The starting design was a 126-residue nanobody set against a PRC-barrel domain-containing protein from Thermoplasma, which it gripped mainly through its CDR3 loop. All structures and binding effects described here were predicted by computation, and none was measured.

Target sequence: MSSFEAYTIENLRGKYVYTNKGIFVGQVSDVILDFDNNVVHGLFIAKTNEKLVKDGDPISIPYNYVRSIGDIIILKSFPDLMHI

Starting nanobody: QVQLVESGGGLVQAGGSLRLSCAASGRTSSINIMGWFRQAPGKEREIVGAINWRIGSTYYADSVRGRVTISRDYAQNTVYLQMNSLKPEDTAVYYCAASNNPWLVYARYAGEYDYWGQGTQVTVSS

Structure prediction before any mutation:
């Protein structure tokens, strides 16, 4: 039986994030909270892969786009943030 | 649908101040970022500044450094652009814009904005 595993903000920070196609996005810098609903709103990525995000600008990954969290984070999908 | 209405434009002397307002209506709960752009005759539309509604952070273009402040009235879904120490070069049509893309932290490009106001003229006389 596996033990309960809890995810904290500290456990998320620094994790490598990949798209559903295995393309590196960036490392989690921080977590953005939605205090009105007491939920995680998004994962803040201060420096992004310039092949995915115009100019390597920071993004906030909406938490509902996270597919899995383990040693790395894998996303469900990734939008076009280059042609903006 | 989101509708944006700017107000507060007009004629002002160089060195003066002006406050622009942008009232948002409709499906405003989806707004992530509110921005101010301006377009002078013969020039491209350029960012003035923006505020992220979720994070509360602000961004300002270098051309207005230290002379503008963006604030919000969350209860009235209104964003303000306070402009001080105005110069003739600030003469332009000023546009309010909104982005509902939750991935963006900064929205400094016009293509990142989904909704636009009709604009308000600011004229700064020398």
């Amino acid at each position: 039986m596996s033990s309960f595993e809890a995810y904290t903000i500290e456990n998320l920070r620094g994790k490598y994030v990949y798209t559903n196609k295995g393309i590196f996005v960036g490392q989690v810098s921080d977590v953005i909270l939605d205090f009105d609903n007491n939920v995680v709103h998004g994962l803040f990525i201060a420096k992004t892969n310039e092949k995915l995000v115009k100019d390597g600008d920071p993004i906030s990954i909406p938490y509902n786009y996270v597919r899995s969290i383990g040693d790395i984070i894998i996303l469900k999908s990734f939008p076009d943030l280059m042609h903006i | 649908q989101v509708q944006l209405v700017e107000s507060g434009g007009g004629l002002v002397q160089a060195g003066g101040s002006l406050r622009l307002s942008c009232a948002a209506s409709g499906r405003t709960s989806s707004i992530n970022i509110m921005g101010w752009f301006r377009q002078a005759p013969g020039k491209e539309r350029e960012i003035v500044g923006a505020i992220n509604w979720r994070i509360g952070s602000t961004y300002y273009a270098d051309s207005v450094r230290g002379r503008v402040t963006i604030s919000r009235d969350y209860a009235q879904n209104t964003v303000y652009l306070q402009m001080n120490s105005l110069k003739p070069e600030d003469t332009a049509v000023y546009y309010c814009a909104a982005s509902n893309n939750p991935w963006l932290v900064y929205a400094r490009y016009a293509g990142e904005y989904d909704y636009w106001g009709q604009g308000t003229q600011v004229t700064v006389s020398s």

Numbering runs sequentially along each chain, without an antibody scheme. The binder's W103 lay among the target's I59, I61, P62, Y65, L75, F78 and P79, and made a backbone-to-backbone hydrogen bond with target S60. Nearby, the binder's R108 formed salt bridges with target D55 and D57, while I55 in CDR2 leaned on target I32. Every swap below was made in the binder, on the running best.

The first design was W53R+V105I. In CDR2, W53 had no lasting target contact, while V105 in CDR3 rested against the target's F44, P58, I59 and S60. Carrying both swaps, the binder was predicted to bind like the running best, so neither was kept. R53 only grazed target D36, and I105 met the same partners as valine, suggesting room for a slightly larger branched side chain.

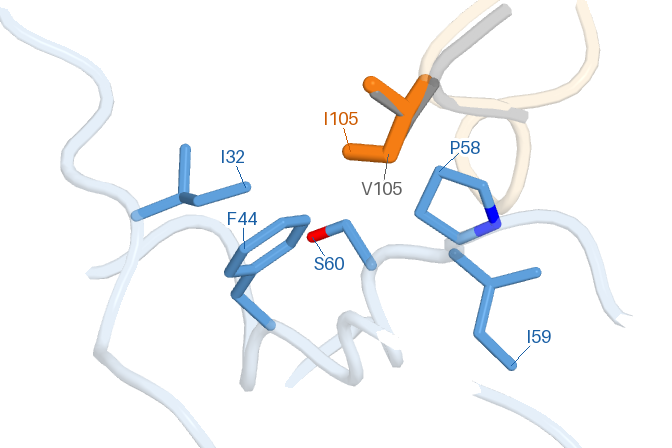
V105I beside target F44, P58, I59 and S60, with the old side chain gray, the new one orange and target residues blue. Throughout, dashed lines are the polar contacts of just the one model drawn; the discussion ignores those that don't recur across predictions.

N101H changed a CDR3 asparagine that brushed target L81. Here the swap lowered predicted binding and was dropped. Histidine made fuller contact with L81, so the contacts did not explain the loss.

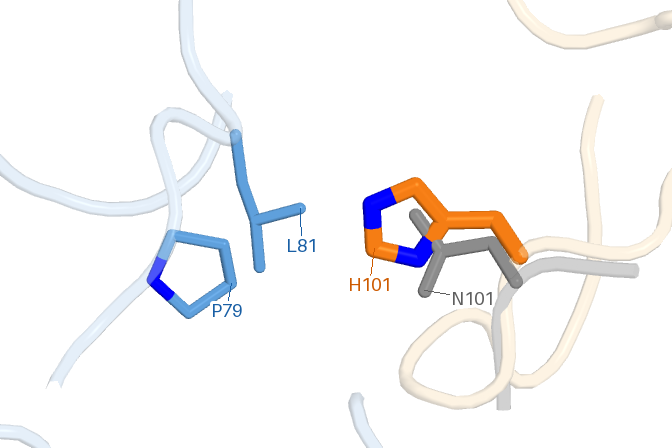
N101H with target P79 and L81.

G111D replaced a CDR3 glycine lying just within reach of target I84. Predicted affinity was essentially unaltered, and glycine stayed. The aspartate only skimmed target H83 and I84, probably too peripheral to matter.

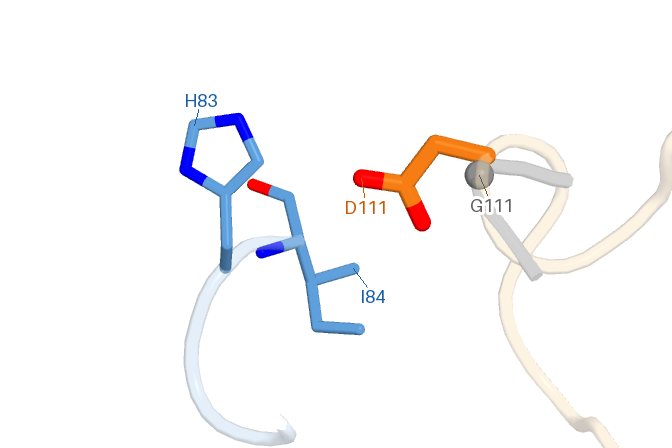
G111D with target H83 and I84.

W103E+Y106V altered the tryptophan in the hydrophobic patch and a CDR3 tyrosine resting on target P58. Carrying this pair, the binder was predicted to bind far worse, and both were discarded. No reliable bound arrangement emerged. Putting a charge among nonpolar side chains was a likely cause, although the swaps were not separated.

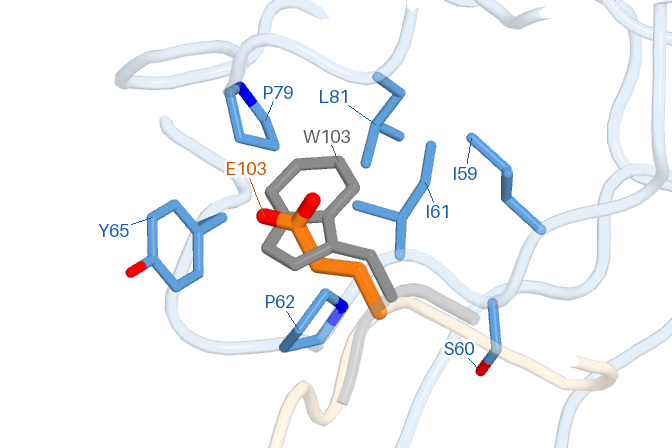
W103E laid onto the earlier design's pose, with target I59, I61, P62, Y65 and P79.

N100D+Y106R changed that same tyrosine over P58, along with a CDR3 asparagine that had no steady partner. Here the pair raised predicted binding and became the running best. R106 kept the P58 contact and added a salt bridge to target D57, while the binder's R54 settled against target I32. D100 stayed clear of the target. A positive charge beside the acidic loop was a plausible reason, though N100D may have contributed indirectly.

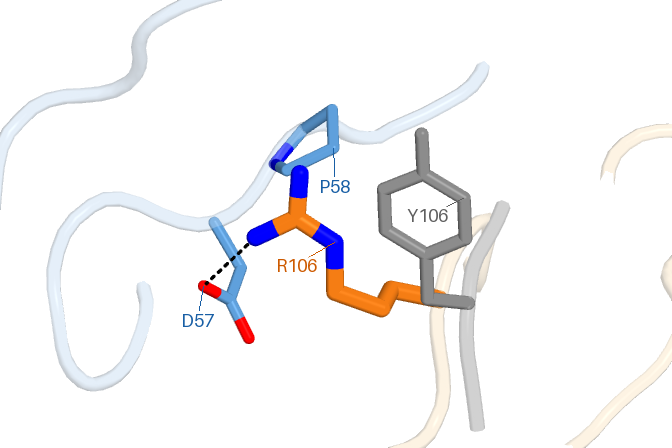
Y106R with target D57 and P58.

R54I replaced the CDR2 arginine that now touched target I32 and H41 and hydrogen-bonded to the latter. Predicted affinity stayed about the same, and arginine was retained. Isoleucine kept only the contact with H41, which suggested that the hydrogen bond was dispensable.

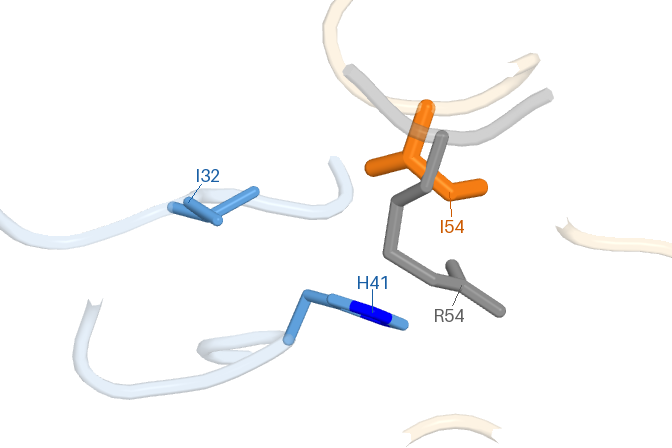
R54I with target I32 and H41.

R54K+R108K exchanged that arginine and the one bridging target D55 and D57. Carrying the two lysines, the binder was predicted to bind like the running best, which stood. The binder's K54 lay against H41 and found a salt bridge with target D34, while K108 preserved its predecessor's bridges. Either basic side chain seemed able to serve.

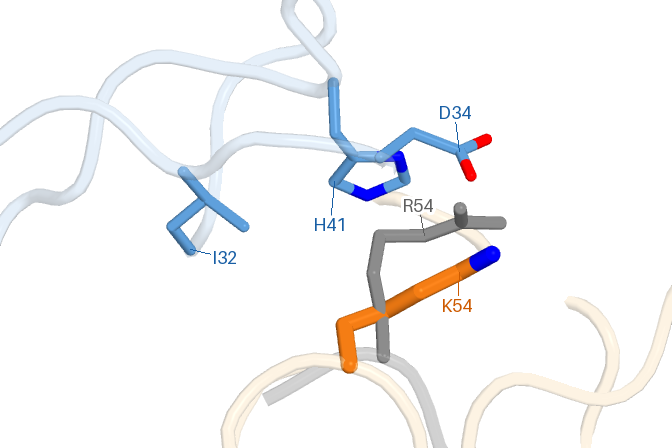
R54K with target I32, D34 and H41.

G111L returned to the glycine at the fringe of target I84. Here the swap kept predicted binding steady and was not adopted. Leucine hardly reached I84, and the binder's R54 and Y109 lost their respective contacts with target I32 and I84 at no evident cost. Like the aspartate, it pointed to a permissive position.

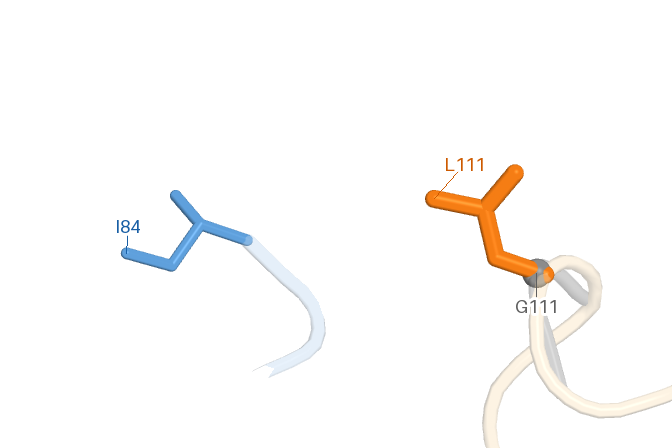
G111L with target I84.

R54Q+P102W changed the arginine at target I32 and H41 and a CDR3 proline that sat against target P62. Predicted affinity fell, and the pair was rejected. Q54 only brushed H41, and W102 touched H41 instead of P62. The binder also lost the R106 salt bridge and the Y109 contact with target I84. Since position 54 had tolerated other swaps, replacing the small, rigid proline was the likelier cause.

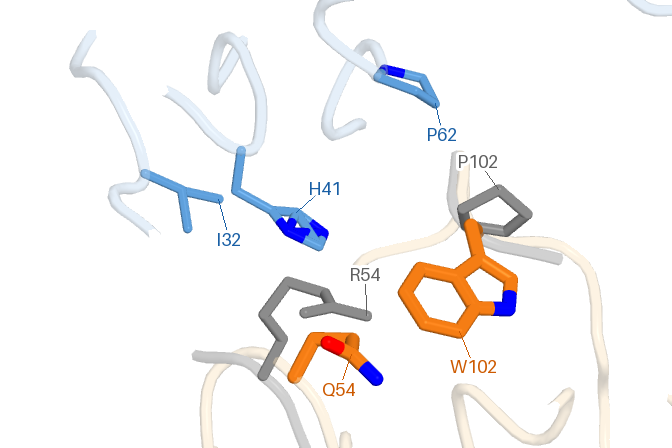
R54Q+P102W with target I32, H41 and P62.

V105I+R106F altered the valine beside target F44 and the arginine paired with target D57. Carrying these swaps, the binder was predicted to bind worse, so neither survived. I105 kept valine's partners, and F106 covered P58 but could form no salt bridge. V105I had appeared harmless in the first design, so the missing charge was the stronger suspect.

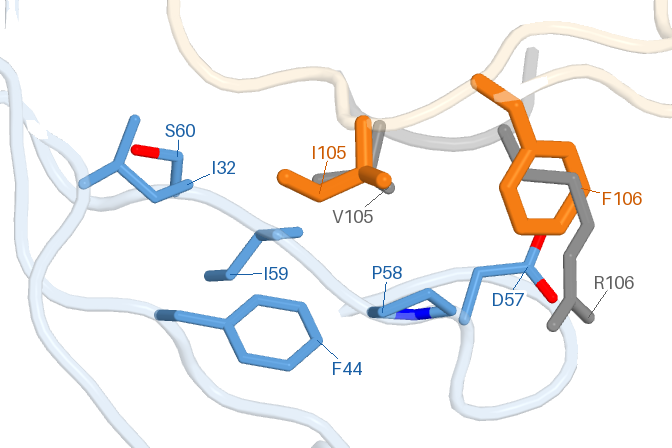
V105I+R106F with target F44, D57, P58, I59 and S60.

L104I+Y109N changed two CDR3 residues: a leucine grazing target L81, and a tyrosine that lay against target K54 and I84 and hydrogen-bonded to target D55. Here the pair reduced predicted binding and was set aside. I104 just reached I84, N109 kept only a faint contact with K54, and the binder's R108 lost its bridge to D55. Asparagine was probably too short to do the tyrosine's work, though its effect was not isolated.

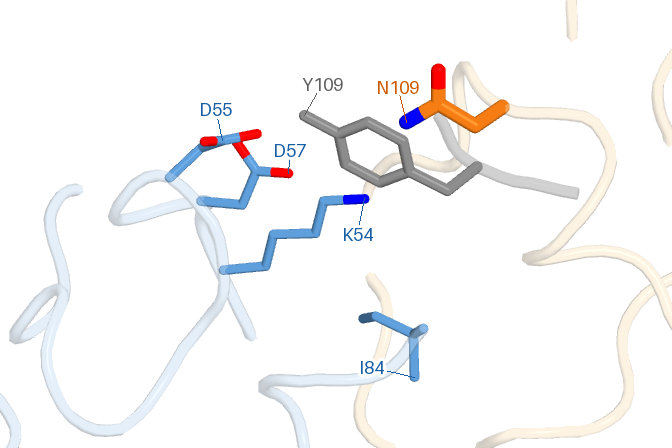
Y109N with target K54, D55, D57 and I84.

N101D+V105T replaced the asparagine near target L81 and the valine against target F44, P58, I59 and S60. Predicted affinity declined, and the running best stood. D101 had no steady partner, whereas T105 kept valine's contacts and added a hydrogen bond to the backbone of P58. That bond may not have repaid burying a hydroxyl, or position 101 may again have resisted change.

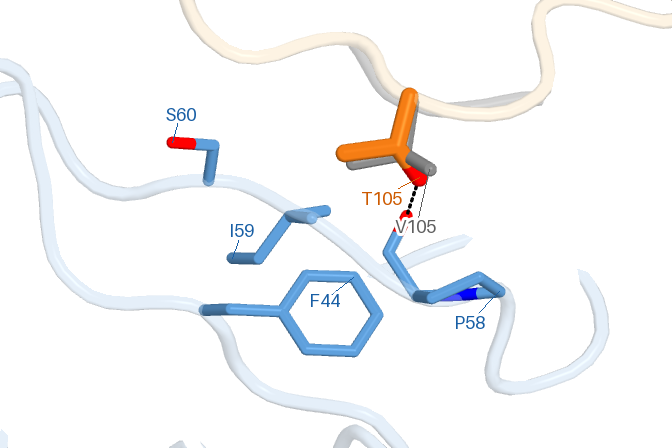
V105T with target F44, P58, I59 and S60.

V105L changed the same valine, in the same surroundings, on its own. Carrying leucine, the binder was predicted to bind worse, and valine stayed. L105 kept those partners and also reached target I32, which the binder's R54 no longer touched. Given the apparent tolerance of isoleucine, the site may prefer a nonpolar side chain that branches close to the backbone.

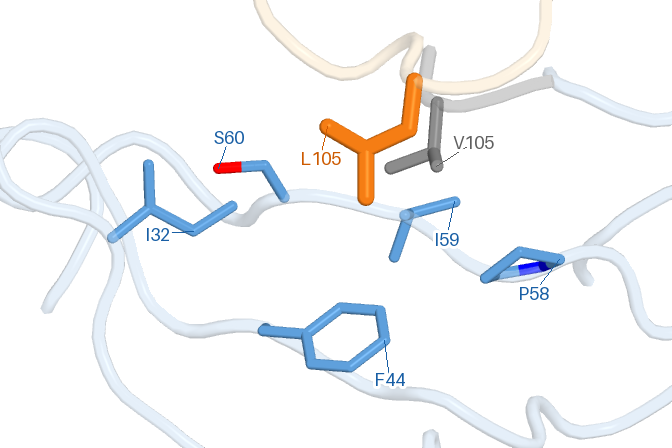
V105L with target I32, F44, P58, I59 and S60.

W103I replaced the tryptophan spanning the hydrophobic patch, whose partners now included target L81. Here the swap sharply lowered predicted binding and was discarded. Isoleucine preserved the backbone bond to target S60 and the contacts with Y65, F78 and P79, but lost I59, I61, P62, L75 and L81. The binder's L104 moved against L81. Being nonpolar was evidently not enough, and the patch seemed to need the broad indole ring.

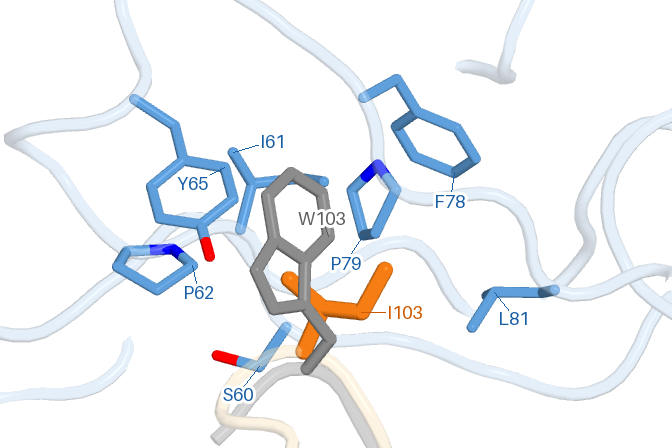
W103I with target S60, I61, P62, Y65, F78, P79 and L81.

N32Y changed a CDR1 asparagine with no persistent target contact. Predicted affinity improved, making this the running best. The tyrosine did not engage the target either, although the binder's R106 now nestled against target D57 as well as pairing with its charge. Support for the binding loops was conceivable, but the contacts gave no direct explanation.

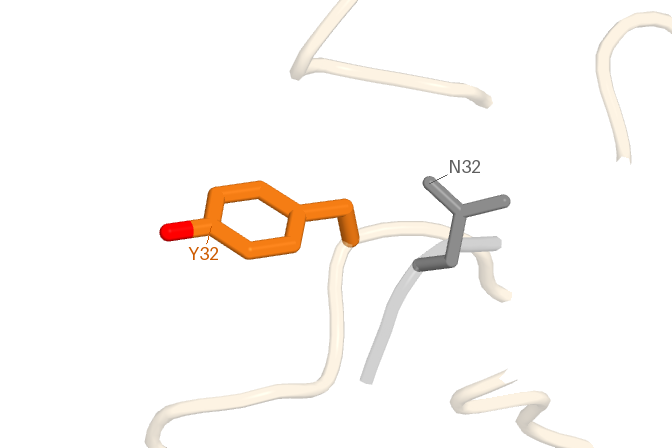
N32Y, with no target residue close enough to be drawn.

V105N+R108Y replaced the valine beside target F44 and the arginine bridging target D55 and D57. Carrying both, the binder was predicted to bind far worse, and they were dropped. The complex could not be modelled with confidence. A polar amide at a largely nonpolar site and the loss of a complementary charge could each have been responsible.

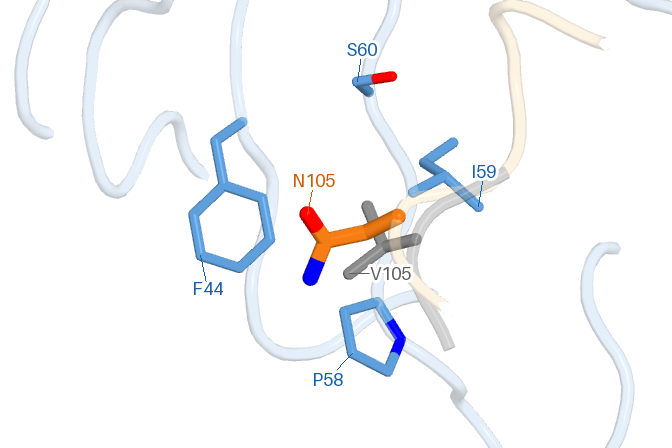
V105N with target F44, P58, I59 and S60.

A107G+E112G changed two CDR3 residues, an alanine with no steady partner and a glutamate resting against target I84. Here the pair strengthened predicted binding and became the running best. G107 remained out of contact, G112 only brushed I84, and the binder's R108 kept its bridge to target D57 but lost D55. These contacts did not explain the gain. Glycines may have let the loop settle more comfortably, or removing a negative charge may have helped.

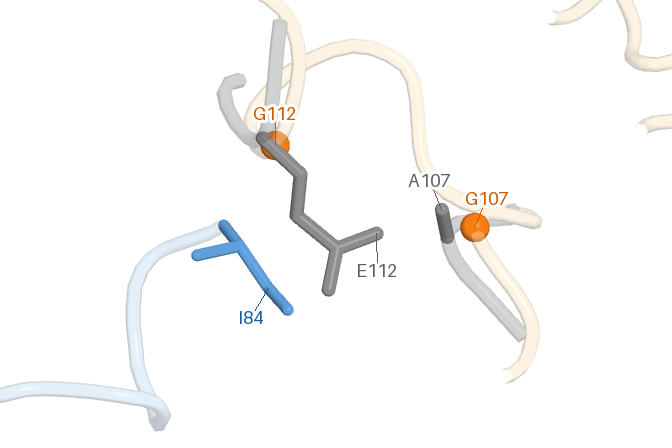
A107G+E112G with target I84.

That design was the best overall, carrying N32Y+N100D+Y106R+A107G+E112G. It was predicted to bind far better than the start, with a confidently modelled interface.

Final nanobody: QVQLVESGGGLVQAGGSLRLSCAASGRTSSIYIMGWFRQAPGKEREIVGAINWRIGSTYYADSVRGRVTISRDYAQNTVYLQMNSLKPEDTAVYYCAASDNPWLVRGRYAGGYDYWGQGTQVTVSS

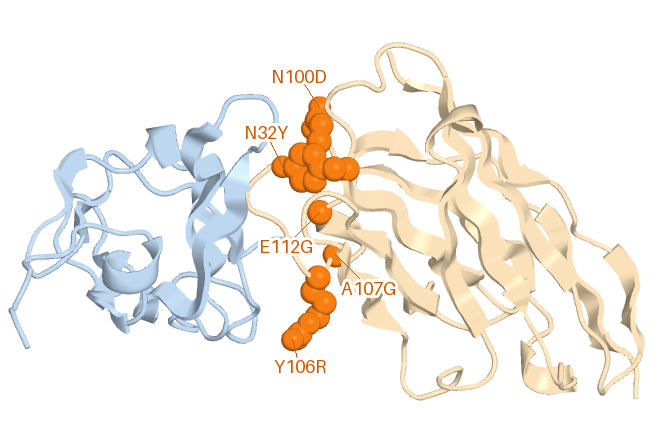
The whole final complex, with the target pale blue, the binder pale orange and side chains that differ from the start as orange spheres.

For this target, the predictions favor a CDR3 anchored by tryptophan at 103, covering the hydrophobic patch around target I61, P62 and Y65 while its backbone bonds to S60. Beside it they favor valine, or perhaps isoleucine, at 105 against target F44. The acidic loop holding D55 and D57 appears to want positive charge, from arginine at 106 and arginine or lysine at 108, together with a tyrosine at 109 that reaches D55. Proline at 102 and asparagine at 101 seem best left alone, whereas binder positions 54 and 111 tolerated varied side chains. Tyrosine at 32 and the paired glycines at 107 and 112 were favored too, apparently indirectly.

The predictions argue against a smaller residue at 103 or leucine at 105. Less certainly, because the evidence came from paired swaps, they also disfavor polar residues at 105, bulk at 102, a short side chain at 109 and neutral residues at 106 or 108.